# Editing a minibinder against a PemK-like protein

The target is a PemK-like protein from the Terrabacteria group.

Target sequence: MHEPEVYDVWLMRVEFPDHPGVGKIRPVIVTRVEGDRVSGIVVKVTSVTTWNGPGDVPLLDWRQEGLYKPSVARCSQRFWFGDGDLLKYFGRLSLRDANDLDAGLDATGDIPPHRQSRP

Starting binder: DKKEKKVEKEFKKFAKENGLSKSQLHVMMYVYNDLDEKEKKKASPESIYEEIKSIYEKDPKAFGLEYDQ

Backbone model:
């Protein structure tokens, strides 16, 4: 395993917005890494196939990126991660998916990432 | 927190009994959590593990189960 890098795809526990402390292990994409090299910001990845907002980015190369189903990066749902939160490295975005992710992040503006409740 | 459910305990037990790594356990949990509720009711640790093995045979890079990147 390696230290997190931008465009990495990892598994992480992500809480539901309406239910603090309740969450699921799901894929995320690293969009920022802090100077401590173990914390940063991720966006949620989902297999729910509603691709209709500027922040929803279809991951065209999902198979090579370590995902098991066609998936969307939801750039509007951003989360802080800290040391120990990234559970399993899957891979990194392809160039075209990373470019699309950057566009999705730009399209959703500066949405503050959520700080999750820890169990 | 007790929000880590009976399902995770069941999958952890299966992983231990079958010599699976923590990485393999986490991938099994991901696959399970990605199922809709109808499919979750039919799922077991064994059925999820068999599904992962089937995907792994067709696409060795899926889930990173056999590769160190």

All structures and binding outcomes described here are computed predictions, not measurements.

## E4→I/Y30→M/N33→Y

E4→I/Y30→M/N33→Y sends predicted binding sharply downward from the starting design, which remains the incumbent, or best design so far. In binder helix 2, Y30 nestles among target L11, P27, Y68 and F90, and N33 rests against target K24. Binder E4 only grazes target R13. The variant cannot be placed reliably on the target. Methionine may fill the aromatic ring's site poorly, but the edits are not tested separately.

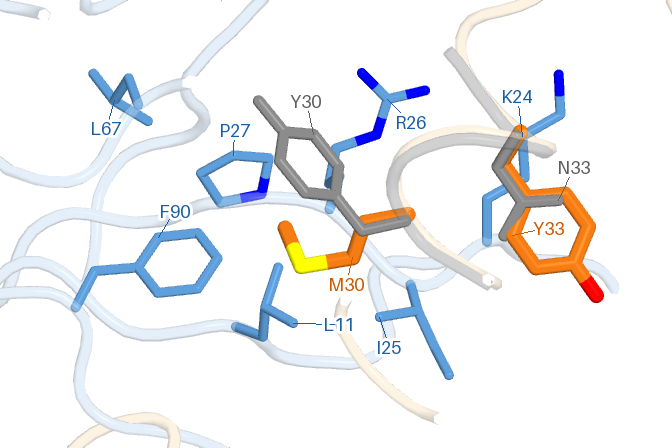
Y30→M/N33→Y overlaid on the earlier pose near target L11, K24, P27 and F90, with old side chains gray, new ones orange and target residues blue. In every panel, a dashed line is a polar contact in that particular model; the text follows the consensus of the predictions, so the two can differ.

## F63→Q

Against the incumbent, the predicted outcome for F63→Q is a large loss of binding. Binder loop residue F63 lies against target Y68 and F90 and shares a backbone hydrogen bond with target G66. With glutamine, no dependable binding mode emerges, plausibly because aromatic packing is lost with nothing to compensate.

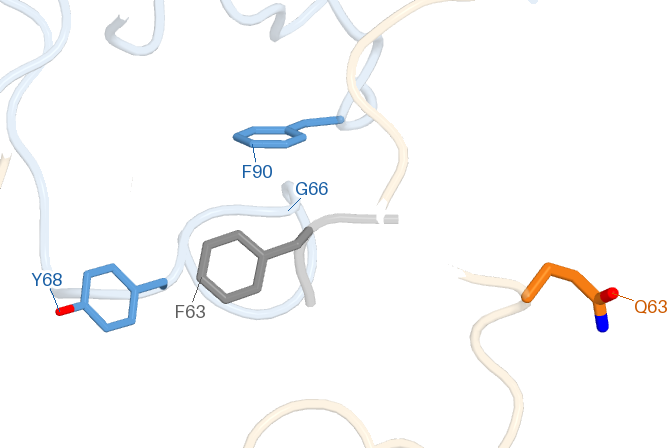
F63→Q overlaid on the earlier pose near target G66, Y68 and F90.

## K3→V/K5→N/H26→F

K3→V/K5→N/H26→F is modelled as a much weaker binder than the incumbent. The binder's K3 and K5, in helix 1, have no stable target contacts, whereas its H26 meets target I25 and L87. Phenylalanine might seem suited to these hydrophobic neighbours, yet the variant's placement is uncertain. The contacts do not explain the loss.

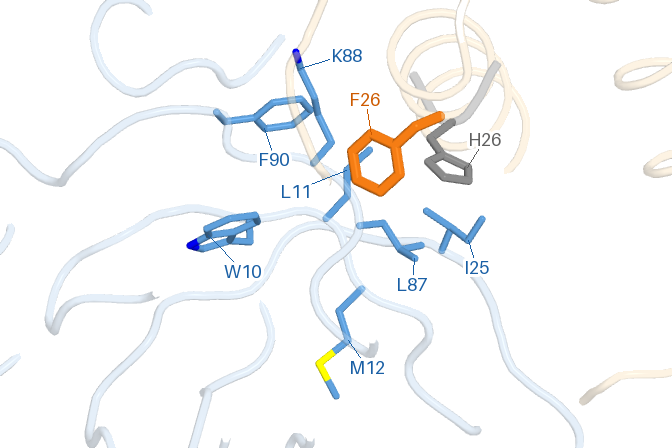
H26→F overlaid on the earlier pose near target L11, I25 and L87.

## K40→Y/E51→F/F63→S

K40→Y/E51→F/F63→S is worth a look, because it hardly moves predicted binding. Binder Y40 removes a positive charge near target K24, and binder F51 reaches target Y68. Binder S63 loses the target G66 and Y68 contacts and only brushes F90. Elsewhere, binder D34 gains a salt bridge to target R26, and binder L65 meets target Y68. These gains may offset the missing ring, but the edits are not kept.

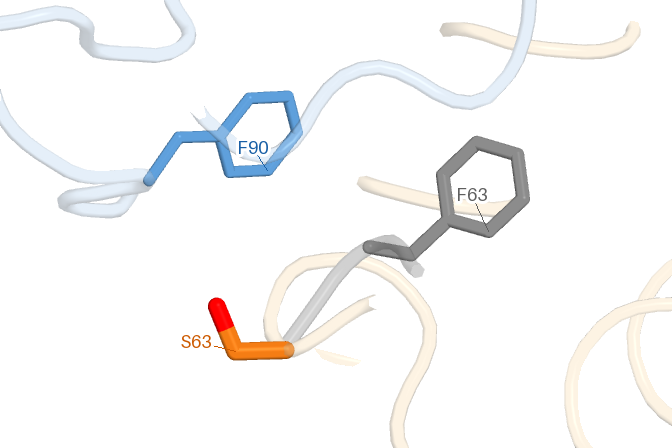
F63→S near target F90, with the old binder overlaid on the new pose.

## D34→Y

With the incumbent as the baseline, D34→Y greatly lowers predicted affinity. Binder D34, in helix 2, hydrogen-bonds to target S47, touches target Y68 and forms a salt bridge with target K69. The variant has no reliable pose, suggesting that a bulky, neutral ring cannot replace a compact carboxylate at this polar site.

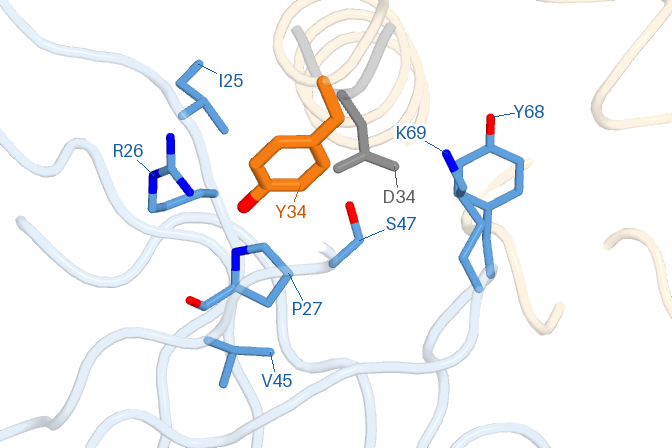
D34→Y overlaid on the earlier pose near target S47, Y68 and K69.

## K61→R

The computed effect of K61→R on binding, judged against the incumbent, is a reduction. Binder loop residue K61 only skims target G66, and arginine preserves its charge, yet the complex becomes uncertain. So marginal a contact offers no clear explanation.

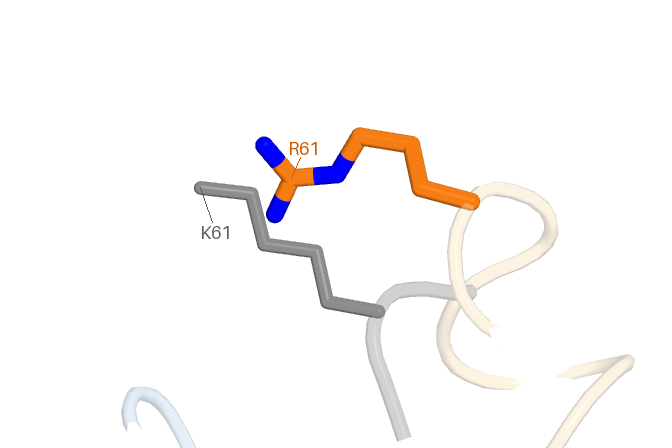
K61→R overlaid on the earlier pose, with no target residue close enough to draw.

## D1→Y/N33→D/D34→S

For D1→Y/N33→D/D34→S, predicted binding moves steeply downward from the incumbent. Binder D1 has no steady partner, but N33 contacts target K24, and binder D34 engages target S47, Y68 and K69. No convincing pose remains. Serine cannot preserve the salt bridge, a likely contributor, though the other edits may also matter.

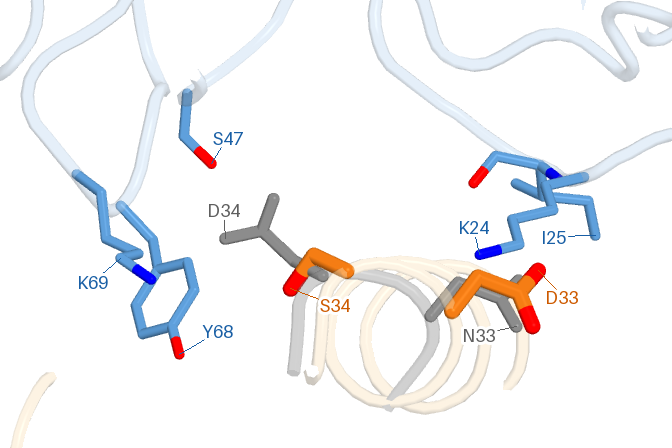
N33→D/D34→S overlaid on the earlier pose near target K24, S47, Y68 and K69.

## H26→Y

Against the incumbent, the predicted outcome for H26→Y is a large gain in binding. Histidine at this helix 2 position contacts target I25 and L87; tyrosine lies against L87 in this model. Its larger ring may cover the hydrophobic patch better, although no new contact accounts for the size of the gain. The earlier phenylalanine came with other edits, so that comparison cannot establish a role for the hydroxyl. This variant becomes the incumbent.

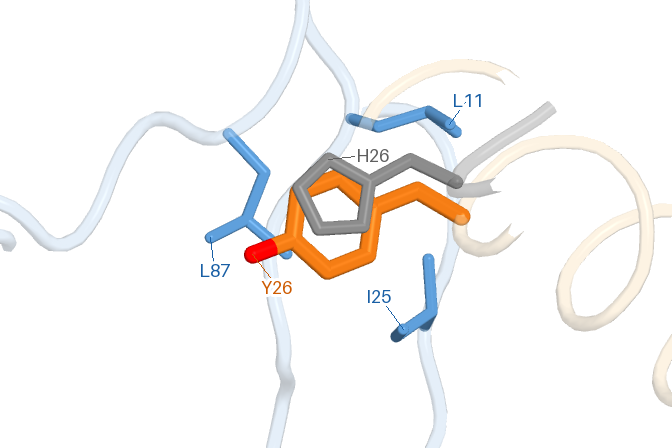
H26→Y near target L11, I25 and L87.

## L25→K/I52→A/I55→H

L25→K/I52→A/I55→H is predicted to be a stronger binder than the incumbent. Binder positions 25, in helix 2, and 52, in helix 4, make no lasting target contact before or after. At binder position 55, histidine takes over isoleucine's packing against target Y68. A ring may suit that aromatic neighbour, but no edit can be credited alone. All three join Y26 in the new incumbent.

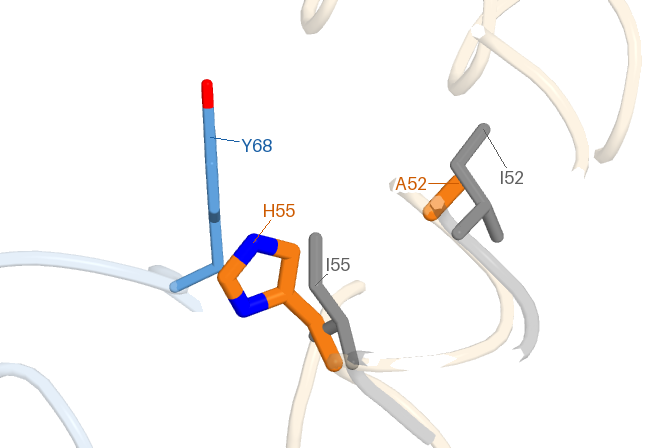
I52→A/I55→H shown with target Y68.

## E37→D/A62→L/Y67→E

E37→D/A62→L/Y67→E merits attention because it leaves predicted binding about where it was. Binder position 37 has no steady target contact either way. Binder A62 grazes target G66 and L67, while leucine reaches target F90. Binder position 67 trades packing against target Y89 and F90 for a salt bridge with target K88. These exchanges may balance, and the incumbent stands.

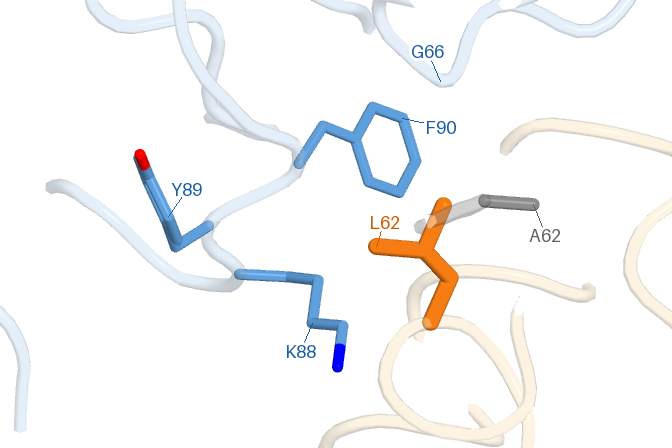
A62→L near target G66, K88, Y89 and F90, with the old binder overlaid on the new pose.

## E37→D/A43→L/Y67→E

Relative to the incumbent, E37→D/A43→L/Y67→E lowers expected affinity. Binder positions 37 and 43 engage no target residue consistently. Binder E67 gives up the tyrosine's contacts with target Y89 and F90, here without a salt bridge. Added packing between binder D34 and target Y68 apparently does not compensate.

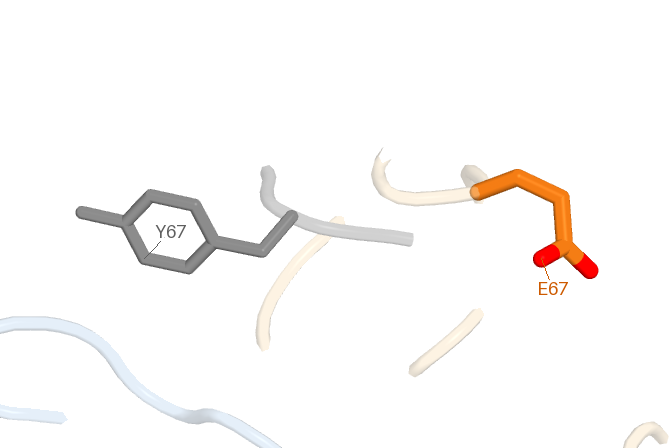
Y67→E, with the old binder overlaid on the new pose and no target residue close enough to draw.

## A43→L/A62→L/Y67→E

The modelled effect of A43→L/A62→L/Y67→E is a reduction in binding from the incumbent. Binder L62 again reaches target F90, while binder E67 finds no stable partner. Both weaker combinations with Y67→E contain A43→L, which casts suspicion on that loop edit, though it has no target contact to explain a penalty.

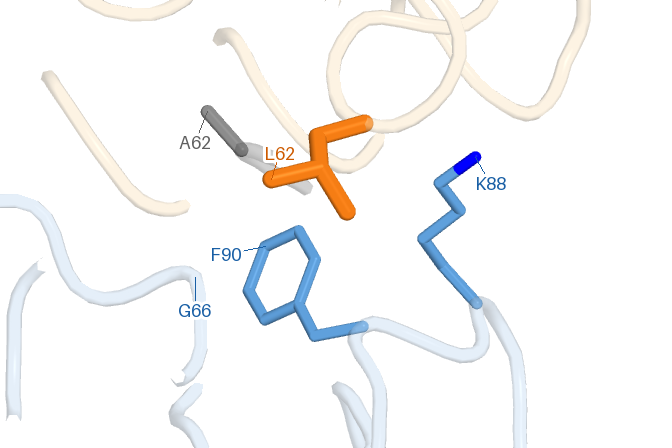
A62→L near target G66, K88 and F90, with the old binder overlaid on the new pose.

## E8→I

E8→I shifts predicted binding downward from the incumbent. Binder E8, in helix 1, forms a salt bridge with target R13 that nonpolar isoleucine cannot make. Binder E4 also loses target K24, while binder A62 gains a backbone hydrogen bond to target K88. The charge pair probably helps hold helix 1 against the target.

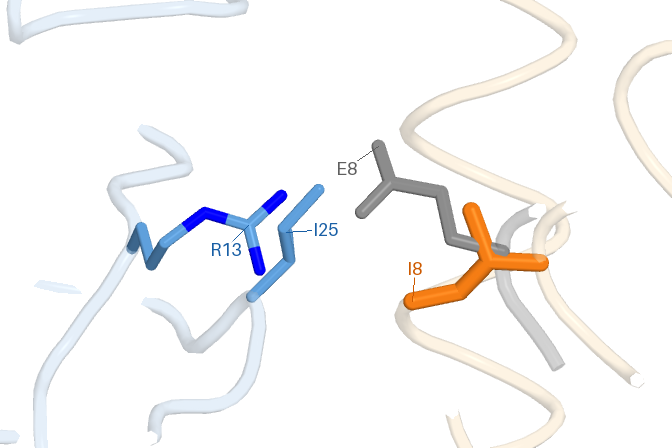
E8→I near target R13 and I25.

## Y67→E

Compared with the incumbent, the predicted binding outcome for Y67→E alone is a wash. The binder loop loses its tyrosine's packing against target Y89 and F90, while binder H55 gains a backbone hydrogen bond to target R63. The ring thus seems replaceable, and its removal alone is unlikely to explain the earlier losses. The edit is not kept.

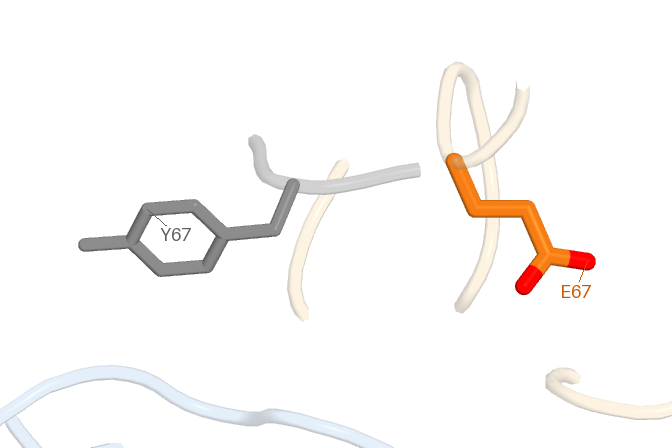
Y67→E, with the old binder overlaid on the new pose and no target residue within drawing range.

## E8→D/E51→S/K61→E

E8→D/E51→S/K61→E is expected to be a weaker binder than the incumbent. Binder D8 keeps the charge but loses the salt bridge to target R13, and binder E4 again leaves target K24. Binder position 51 still grazes target Y68, while position 61 exchanges contact with target Q64 for a backbone hydrogen bond to target K88. Aspartate may be too short at position 8, though its effect is not isolated.

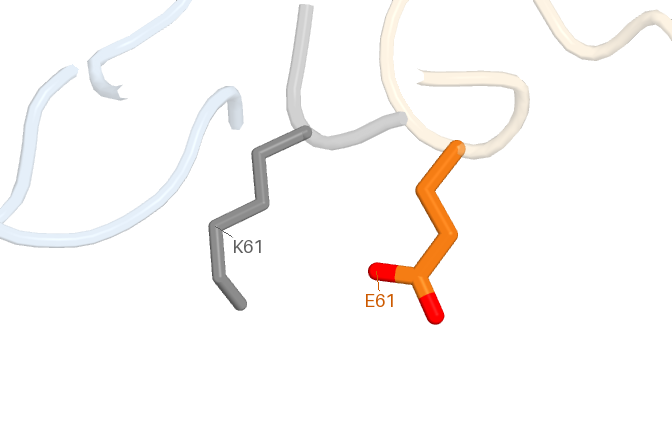
K61→E, with the old binder overlaid on the new pose and no target residue close enough to draw.

## E4→D/M29→R/E51→A

E4→D/M29→R/E51→A is instructive because it severely impairs predicted binding. In the incumbent, binder E4 rests on target K24, binder M29 meets target I25, and binder E51 brushes target Y68. The variant has no trustworthy placement. Charged arginine beside hydrophobic target I25 is one plausible cause among the three edits.

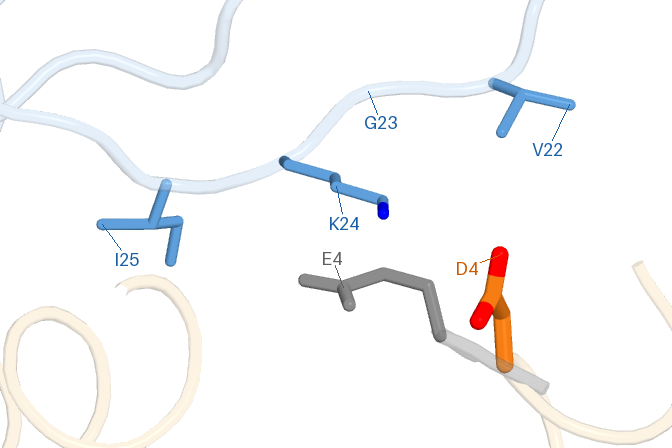
E4→D overlaid on the earlier pose near target V22, G23, K24 and I25.

## D1→E/E4→T/Y30→I

With the incumbent as the baseline, D1→E/E4→T/Y30→I sharply lowers computed affinity. Binder D1 skims target V22 and binder E4 contacts target K24, while binder Y30 sits among target L11, P27, Y68 and F90. Replacing Y30 again accompanies an unresolved pose, suggesting that hydrophobicity alone cannot substitute for its ring. Both such variants also alter binder position 4, however.

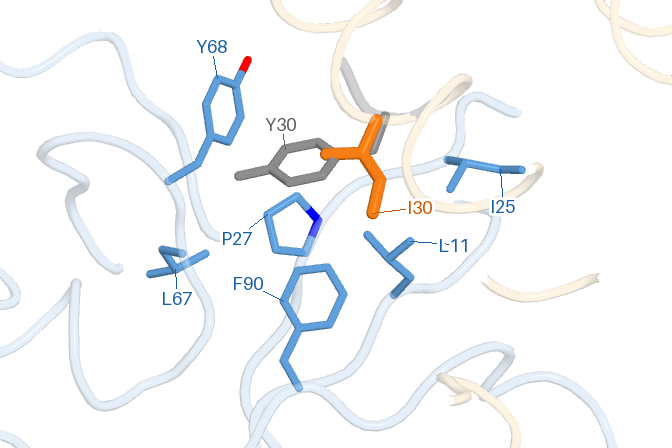
Y30→I overlaid on the earlier pose near target L11, P27, Y68 and F90.

## E4→Q/K61→E/Y67→E

The predicted effect of E4→Q/K61→E/Y67→E on binding, judged against the incumbent, is roughly neutral. Binder Q4 only brushes target G23 and K24. Binder positions 61 and 67 give up packing against target Q64, Y89 and F90 and instead engage target K88, through a backbone hydrogen bond and a salt bridge respectively. Polar gains may balance lost packing, and the incumbent is retained.

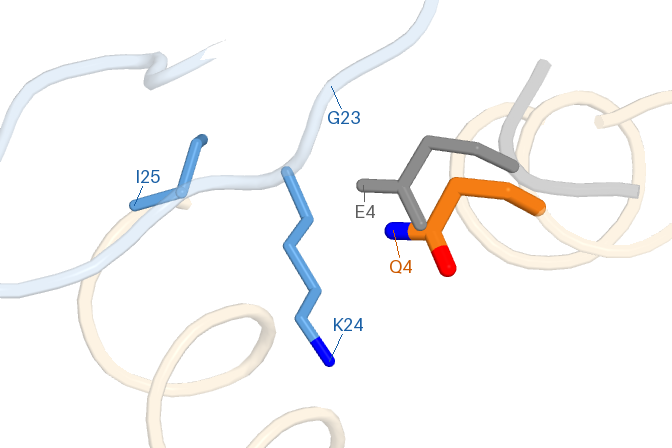
E4→Q near target G23, K24 and I25.

## The resulting design

The best design carries L25→K/H26→Y/I52→A/I55→H. It has a confidently modelled interface and is predicted to bind far better than the start.

Final sequence: DKKEKKVEKEFKKFAKENGLSKSQKYVMMYVYNDLDEKEKKKASPESIYEEAKSHYEKDPKAFGLEYDQ

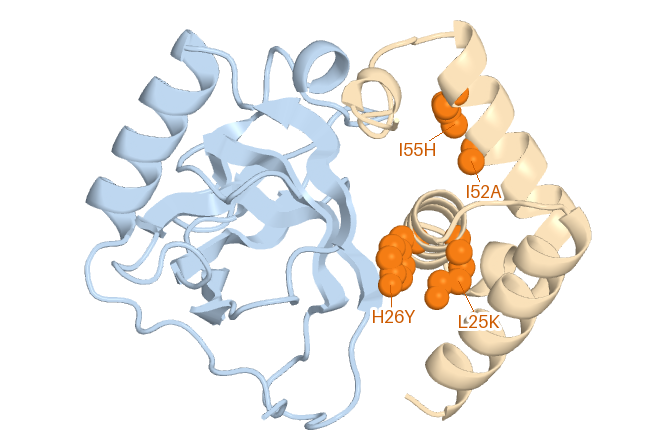
The final complex, with the target pale blue, the binder pale orange and side chains that differ from the start as orange spheres.

The predictions favor an interface centred on binder helix 2: tyrosine at 26, which meets both target I25 and L87 in the final model; tyrosine at 30, among target L11, P27, Y68 and F90; and aspartate at 34, facing target S47 and K69. Around this core, they favor glutamate at binder position 8 to reach target R13, and phenylalanine at 63 against target Y68 and F90. Support for binder Y30, M29 and H55 comes only from combined edits, while binder position 67 tolerates either tyrosine or glutamate.

On the binder, the predictions argue against removing the charge at 34, shortening or neutralizing E8, and replacing F63 without compensating contacts. More tentatively, they disfavor nonaromatic side chains at 30, arginine at 29 and leucine at 43.